Scientist: The target is histidinol-phosphatase from Lachnospiraceae: MLANYHTHTIRCKHAAGSEREYIEAAIKKGYKILGFSDHVPQPYPEGFVSGIRMDMSELEDYTSTLVSLREEYKDKIQILIGYEVEYSHRFFDRLMDELRKFPLDYMILGQHFAPNEVDGFYVGAPTNDEDKLKAYVDLAIEGMETGLFTYLCHPDLMNYTGDEEKYLKHMRRIVEASIELDFPLELNVYGFIDGRHYPSDRFFKMASEMGAKFVIGCDAHDPRVLINPEDVPEFNEFLKRNKIEYGDNIVDIIRP

The starting nanobody is: EVQLVESGGGVVQPGGSLRLSCAASGFPVNKYRMSWVRQAPGKGPEWVSWILARGGFTFYADSVKGRFTISRDNSKNTLYLQMNSLRPEDTALYYCARDYRDDFPRYFEYSSQGTLVTVSS

Folding the sequences together gives this model.
């Protein structure tokens, strides 16, 4: 594949490697495009500190570092400056005001919490609560409908352990929105190689049968996780059994 | 019932080697992220090495990189830590763990009781 748009930095407090190390690893893998999409800092209330994202005060340094590296490597690889972003009613408008002060090429929608990290629940935790499943789906679709995101990260992060028919009923709505909006759904490499509950056959079989568009995202928290599908035979088998094709993995970028 | 039982600790001279084993039961080690964690006297836990479920990806703390090697044998359902070029600062209680964390700071779901490694002349 020639592109990856899901790449973290050490700034998210749980990744390793410098921005330069990620760029060099991407070049070695034959990528033409590398997007940086660290967990966006959020304008949270004073006293709330997220353990997974940089501070708002780091935005200038994050973007200026990547702008400098983009110029340095311009003859070898295209570098995109972006974020993995939580959509939330409470914080999104103020967040966008802050992000627009700096260089910004794209955003990918990573819905880890509902309604948000401060007031809500982590969607990846096991649950048989259909209200939580519906809340995730409603919020993800609302984020997609903003028109500001390039694609939906790990759409099946929602770890519903209840009735399979209820899971598919609600999650079908994400696939329908994806098709209506021409909005790619991510196959998450890190989730697969780490042995997470995502990507899943139950979601991606349905999405593929419905004709959804796909993108592979490395979700790289270490430069070594910048891979091609053939580097991990089991991942390539997952793609084949779900009839998923990724081509060069280049998608149309939405500038927010 | 999930169980993790470690062995292979002991006393060794600086520059020496030890191999720790962690026998798992109740789950297959090749379907989970597995870690070696150490706790030195009066300190908190340190994740020294971990292996992802698939693809053979292994990771090491900077303090042990190049000296320690994590591996597993799926036929024996066992995790290993080969420790070479041991230093006095490697003295700690070592235990294995099954991690489950997603995007949060790491936290283990199950752990062994630990085996003591003492590096002294």
């Amino acid at each position: 594949m020639l592109a990856n748009y899901h790449t973290h930095t050490i700034r998210c407090k749980h990744a390793a490697g410098s921005e330069r190390e990620y760029i060099e690893a991407a070049i070695k893998k034959g990528y033409k495009i590398l997007g940086f999409s660290d967990h966006v800092p959020q304008p949270y209330p004073e006293g709330f500190v997220s353990g997974i994202r940089m501070d708002m005060s780091e935005l200038e340094d994050y973007t200026s570092t990547l702008v400098s590296l983009r110029e340095e490597y311009k003859d070898k690889i295209q570098i995109l400056i972006g974020y993995e972003v939580e959509y939330s009613h409470r914080f999104f408008d103020r967040l966008m005001d802050e992000l627009r002060k700096f260089p910004l090429d794209y955003m990918i929608l990573g819905q880890h919490f509902a309604p948000n990290e401060v007031d809500g629940f982590y969607v990846g935790a096991p649950t048989n609560d259909e209200d939580k499943l519906k809340a995730y789906v409603d919020l993800a679709i609302e984020g997609m409908e903003t028109g500001l995101f390039t694609y939906l990260c790990h759409p099946d992060l929602m770890n519903y352990t209840g009735d399979e028919e209820k899971y598919l009923k609600h999650m079908r709505r994400i696939v329908e929105a994806s098709i209506e909006l021409d909005f790619p759904l991510e196959l998450n490499v890190y989730g697969f190689i780490d042995g997470r509950h995502y990507p899943s056959d139950r979601f991606f079989k349905m999405a593929s049968e419905m004709g959804a568009k796909f993108v592979i995202g490395c979700d790289a928290h270490d430069p070594r996780v910048l891979i091609n599908p053939e580097d991990v035979p089991e991942f390539n088998e997952f793609l084949k059994r779900n009839k998923i094709e990724y081509g060069d993995n280049i998608v149309d970028i939405i500038r927010p | 019932e999930v169980q993790l039982v470690e062995s292979g600790g002991g006393v060794v001279q600086p520059g020496g080697s030890l191999r720790l084993s962690c026998a798992a039961s109740g789950f297959p080690v090749n379907k989970y992220r597995m870690s070696w964690v150490r706790q030195a006297p009066g300190k908190g836990p340190e994740w020294v090495s971990w292996i992802l479920a698939r693809g053979g990806f292994t990771f090491y703390a900077d303090s042990v990189k190049g000296r320690f090697t994590i591996s597993r044998d799926n036929s024996k359902n066992t995790l290993y830590l080969q420790m070479n070029s041991l230093r006095p600062e490697d003295t700690a209680l070592y235990y294995c763990a099954r991690d489950y964390r997603d995007d949060f700071p790491r936290y283990f779901e199950y752990s062994s009781q630990g085996t003591l490694v003492t590096v002294s002349s």

How does it sit, numbering each chain sequentially?

Colleague: Every structure and outcome here is computed, not measured. The binder's residues 52 to 59 lie against target Tyr190, Phe192, Ile193, Asp194, Asp222 and Arg224, while binder Arg33 forms a salt bridge with Asp194. Binder residues 101 to 104 reach target Arg196, Tyr122, Phe113 and Ile52.

Scientist: Binder Arg54 rests against target Phe192 and Ile193, hydrogen-bonding to both backbones. What does R54Y do?

Colleague: The mutant is superior by the score and becomes the current lead. Tyr54 keeps the packing and the Ile193 bond and adds target Glu234, though the Phe192 bond goes, as does binder Arg33's bond to target Tyr190. An aromatic ring probably fits this largely hydrophobic patch better.

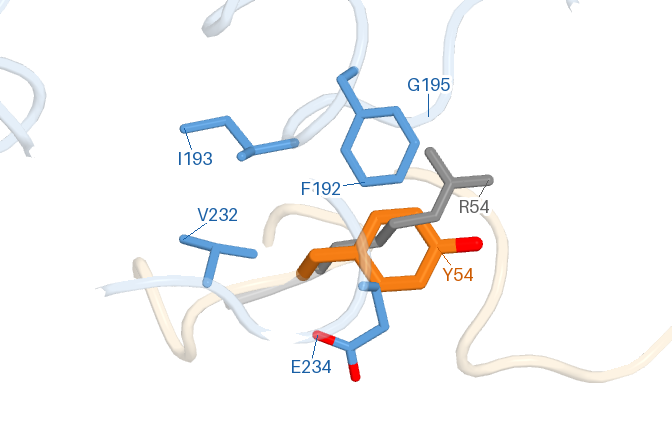
R54Y is shown near target Phe192, Ile193 and Glu234, with the old side chain gray, the new orange and the target blue. Each close-up shows one of several predicted models, with close polar atoms joined by dashes; a bond that most other predictions lack is treated as absent in the text.

Scientist: And P105M? Binder Pro105 has no consistent contact.

Colleague: Far superior by the score, so it is carried forward. Met105 lies against target Tyr122 and Ala125. That added packing apparently outweighs a lost salt bridge between binder Asp102 and target Arg196.

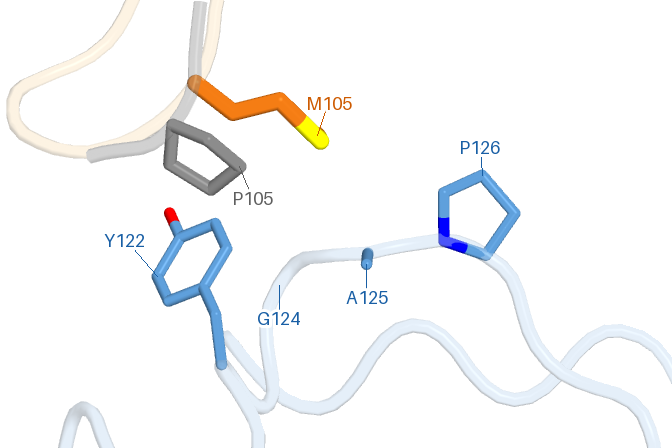
P105M is shown beside target Tyr122 and Ala125.

Scientist: What about R33Y, at the arginine paired with target Asp194?

Colleague: That mutant is inferior by the score and is dropped. Tyr33 still touches Asp194 but cannot complement its charge. Binder Arg101 takes up the salt bridge, perhaps at a cost, since it also nears the positive target Arg196.

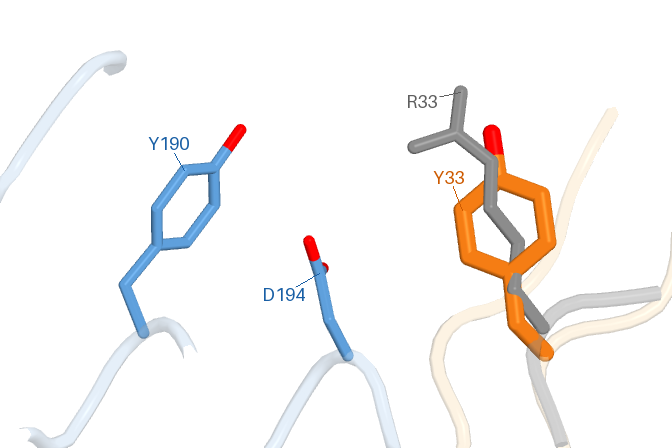
R33Y is shown with target Tyr190 and Asp194.

Scientist: Binder Gly55 only grazes target Val232. How does G55K fare?

Colleague: By the score it is inferior, so glycine stays. Lys55 contacts Val232, and binder Tyr100 meets target His197. These gains don't explain the decline; the loop may prefer a small residue here.

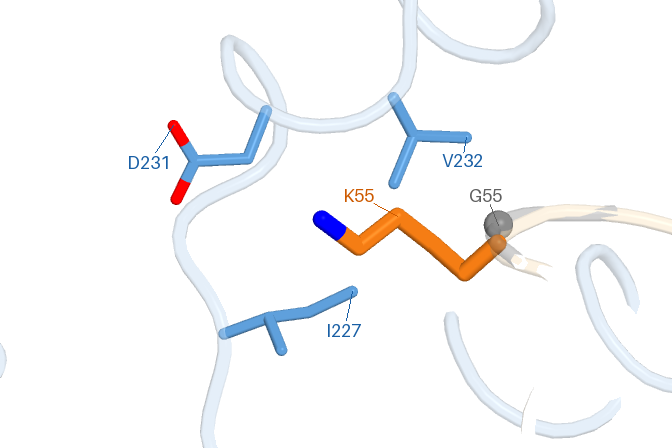
G55K is shown near target Ile227, Asp231 and Val232.

Scientist: Binder Arg101 hydrogen-bonds through its backbone to target Arg196. What happens with R101H?

Colleague: The score is about level, and the current lead stands. His101 makes the same bond, which needs no particular side chain.

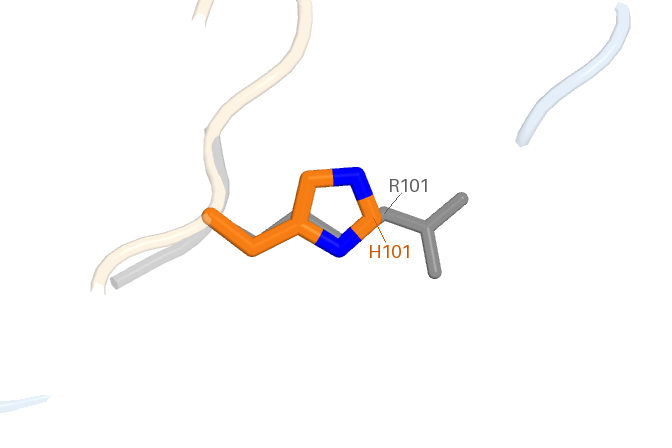
The binder's R101H mutation is shown close up.

Scientist: And R101E, reversing the charge at that same backbone contact?

Colleague: Again essentially unchanged, and arginine stays. Glu101 keeps the bond to target Arg196, suggesting that charge matters little here.

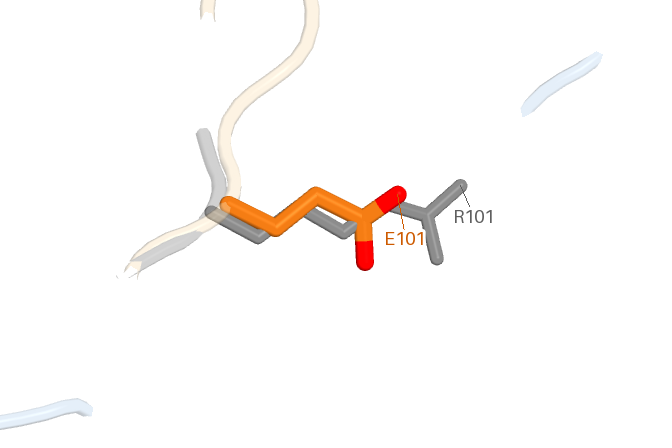
The binder's R101E mutation is shown close up.

Scientist: Binder Leu52 nestles against target Tyr190, Ile193 and Asp194. What does L52Q give?

Colleague: A mutant far inferior by the score, which is set aside. Gln52 hydrogen-bonds to Asp194 and still touches Ile193, but leaves Tyr190. One hydrogen bond probably cannot repay burying a polar amide where a hydrophobic side chain sat.

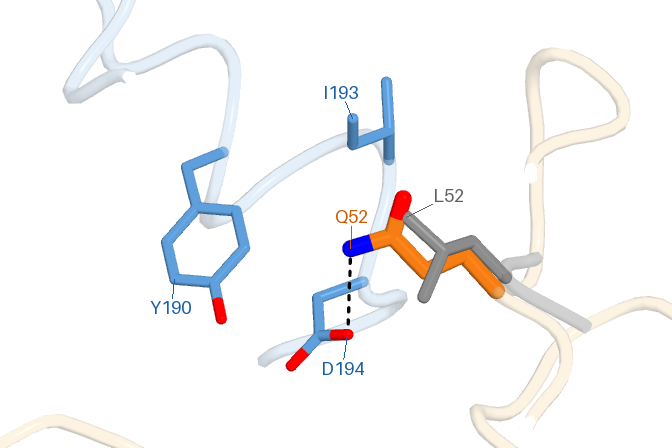
L52Q is shown against target Tyr190, Ile193 and Asp194.

Scientist: Consider P28T, F57L, M105Q and F108I together. Binder Phe57 touches target Ile193 and Arg224, Met105 touches target Tyr122 and Ala125, and Pro28 and Phe108 lack stable contacts.

Colleague: The combination is superior by the score, and all four enter the current lead. Gln105 stays on Tyr122 and hydrogen-bonds to the backbone of target Gly124. Leu57 keeps only Arg224, while Thr28 and Ile108 remain unengaged. Binder Tyr100 gains a hydrogen bond to target His197, whereas binder Phe59 leaves Arg224 and binder Asp103 loses its bond to target His221. The new bonds may help, but no single mutation can take the credit.

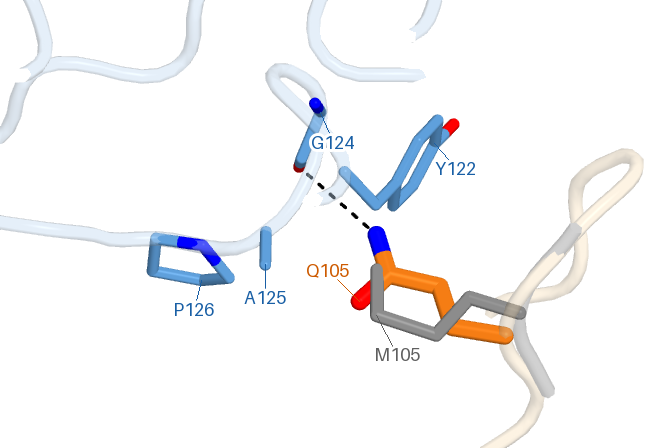
M105Q is shown beside target Tyr122, Gly124 and Ala125.

Scientist: What of L52I, T58K, Q105V and R106P? Binder Leu52 now touches target Ile193 and Asp194, Thr58's backbone bonds to target Arg224, Gln105 holds Tyr122 and Gly124, and Arg106 has no regular partner.

Colleague: This mutant is far inferior by the score, and none is kept. Ile52 and Lys58 preserve their contacts and Pro106 gains none, but Val105 loses both partners. Binder Asp103 approaches the like-charged target Asp219, and binder Phe104 meets target His39. The loss at 105, or proline constraining the loop, could be responsible, though the effects cannot be separated.

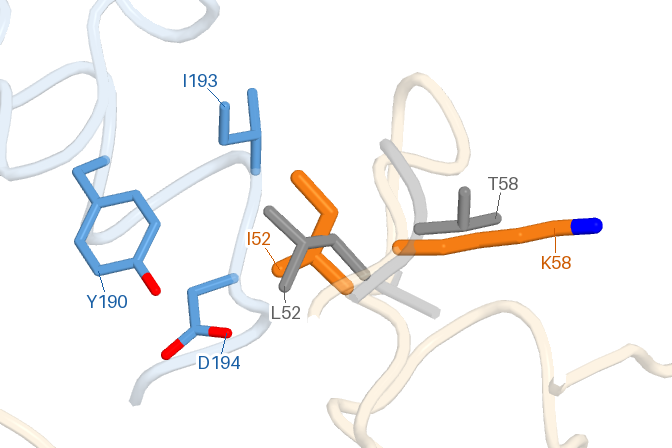
L52I and T58K are shown with target Tyr190, Ile193 and Asp194.

Scientist: How about L52F alone, at that leucine on target Ile193 and Asp194?

Colleague: It roughly ties with the current lead, so leucine remains. Phe52 keeps both contacts and adds target Tyr190. The site seems to accept a larger hydrophobic group without rewarding it.

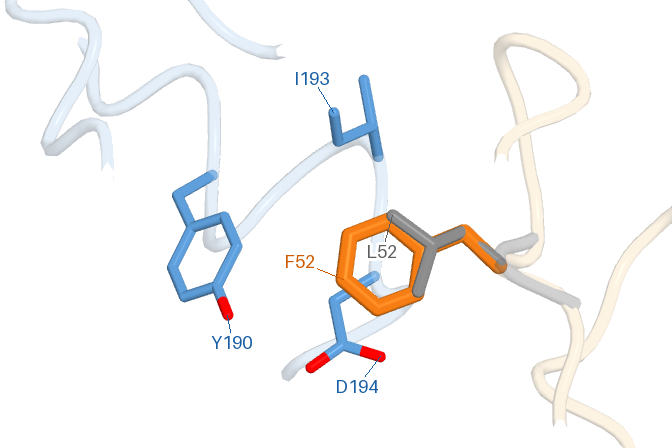
L52F is shown against target Tyr190, Ile193 and Asp194.

Scientist: Binder Ala53 bonds backbone to backbone with target Ile193. What follows from A53Y?

Colleague: By the score it is far inferior, and alanine stays. Tyr53 keeps the bond and presses on target Gly195, while binder Asp103 nears target Asp219. The bulky ring may nudge the binder into a poorer fit.

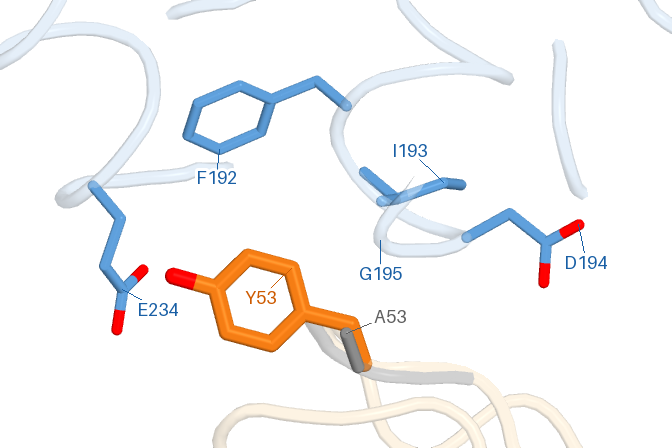
A53Y is shown near target Ile193, Asp194 and Gly195.

Scientist: And T58I, where the threonine's backbone bonds to target Arg224?

Colleague: The score hardly moves, and the mutation is not adopted. Ile58 retains the bond, so the threonine hydroxyl looks dispensable.

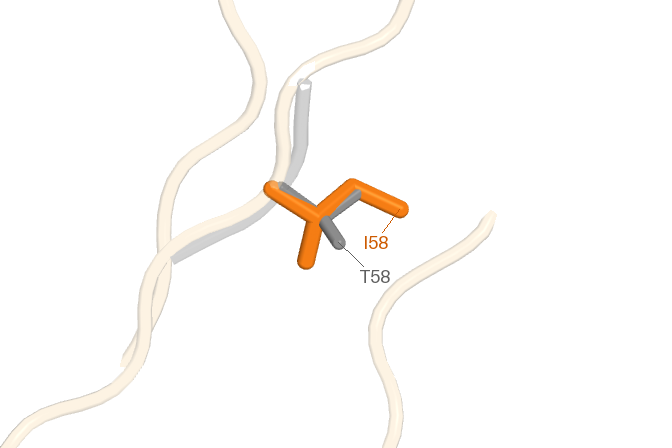
The binder's T58I mutation is shown close up.

Scientist: Take T28P, V29I, G55A and Q105M. Binder Thr28 and Val29 have no lasting contacts, Gly55 brushes target Val232, and Gln105 engages target Tyr122 and Gly124.

Colleague: Together they score on a par with the current lead, which stays. Pro28 and Ile29 add no contacts, Ala55 touches target Ile193, and Met105 covers target Tyr122, Ala125 and Pro126. Packing may substitute for the Gly124 hydrogen bond, although other effects could be cancelling.

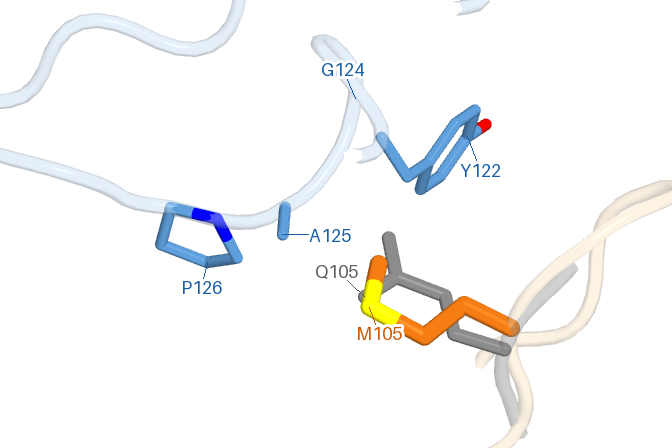
Q105M is shown beside target Tyr122, Ala125 and Pro126.

Scientist: What does R101H do in this background, where Arg101's backbone still bonds to target Arg196?

Colleague: It makes no appreciable difference and is left out. His101 preserves the bond, again pointing to a backbone role.

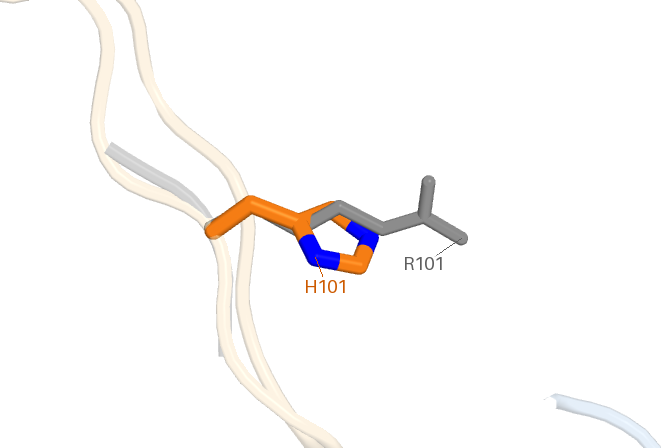
R101H is shown close up on the binder.

Scientist: Binder Tyr54 lies on target Phe192, Ile193 and Glu234, with a backbone bond to Ile193. What about Y54K?

Colleague: Far inferior by the score, so tyrosine is retained. Lys54 keeps all those contacts, though binder Tyr100 loses its bond to target His197. Like arginine, lysine probably offers a poorer packing surface than a flat ring, even with a glutamate nearby.

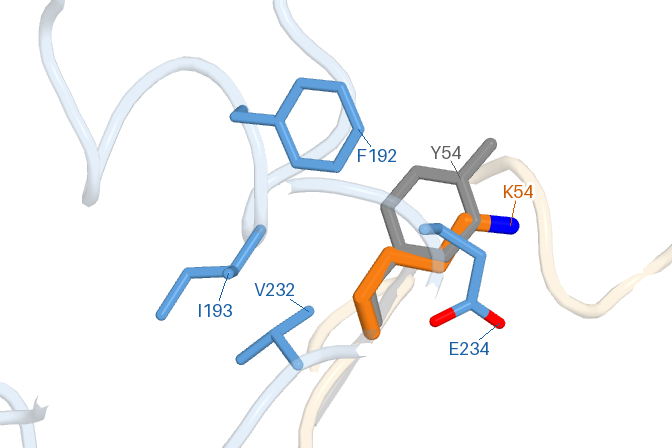
Y54K is shown near target Phe192, Ile193 and Glu234.

Scientist: Binder Asp102 hydrogen-bonds to target Tyr122 and leans on both it and Arg196. How does D102P compare?

Colleague: It is inferior by the score and is not kept. Pro102 has only a backbone bond to Tyr122, and neighbouring binder Asp103 loses its hydrogen bonds to target His14 and His39. Proline probably reshapes this stretch of loop.

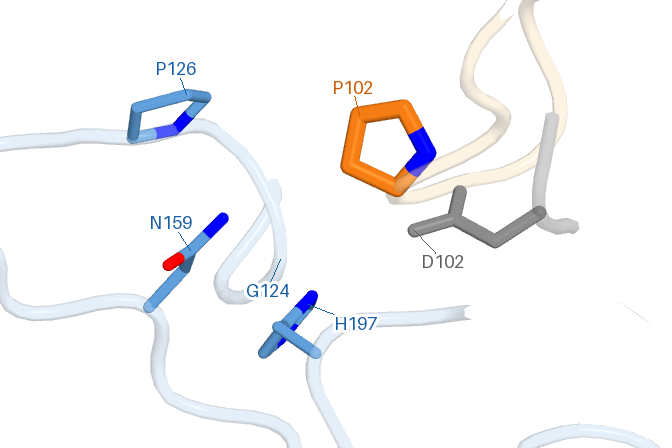
D102P is shown near target Gly124, Pro126, Asn159 and His197, with the old binder overlaid on the new pose.

Scientist: Which design comes out on top?

Colleague: The one carrying P28T, R54Y, F57L, P105Q and F108I. It is far superior to the start by the score, with a confidently predicted interface: EVQLVESGGGVVQPGGSLRLSCAASGFTVNKYRMSWVRQAPGKGPEWVSWILAYGGLTFYADSVKGRFTISRDNSKNTLYLQMNSLRPEDTALYYCARDYRDDFQRYIEYSSQGTLVTVSS

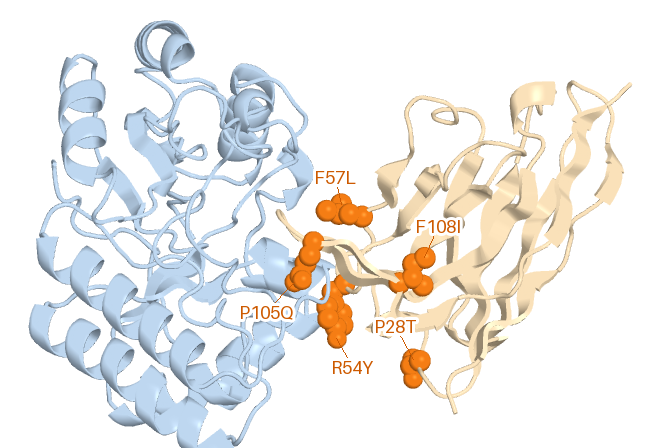
The final complex is shown with the target pale blue, the binder pale orange and side chains differing from the start as orange spheres.

Scientist: So what does this target want from a binder?

Colleague: Around target Phe192, Ile193 and Asp194, the predictions favor binder Arg33 for the salt bridge, leucine or phenylalanine at 52, small residues at 53 and 55, and tyrosine at 54. Near target Tyr122, they favor binder Asp102 and either methionine or glutamine at 105. Binder Asp103 and Phe104 add polar and aromatic contacts, though neither is varied. Positions 58 and 101 bond through their backbones and appear tolerant. The predictions argue against tyrosine at 33 or 53, glutamine at 52, lysine at 54 or 55, and proline at 102 or 105.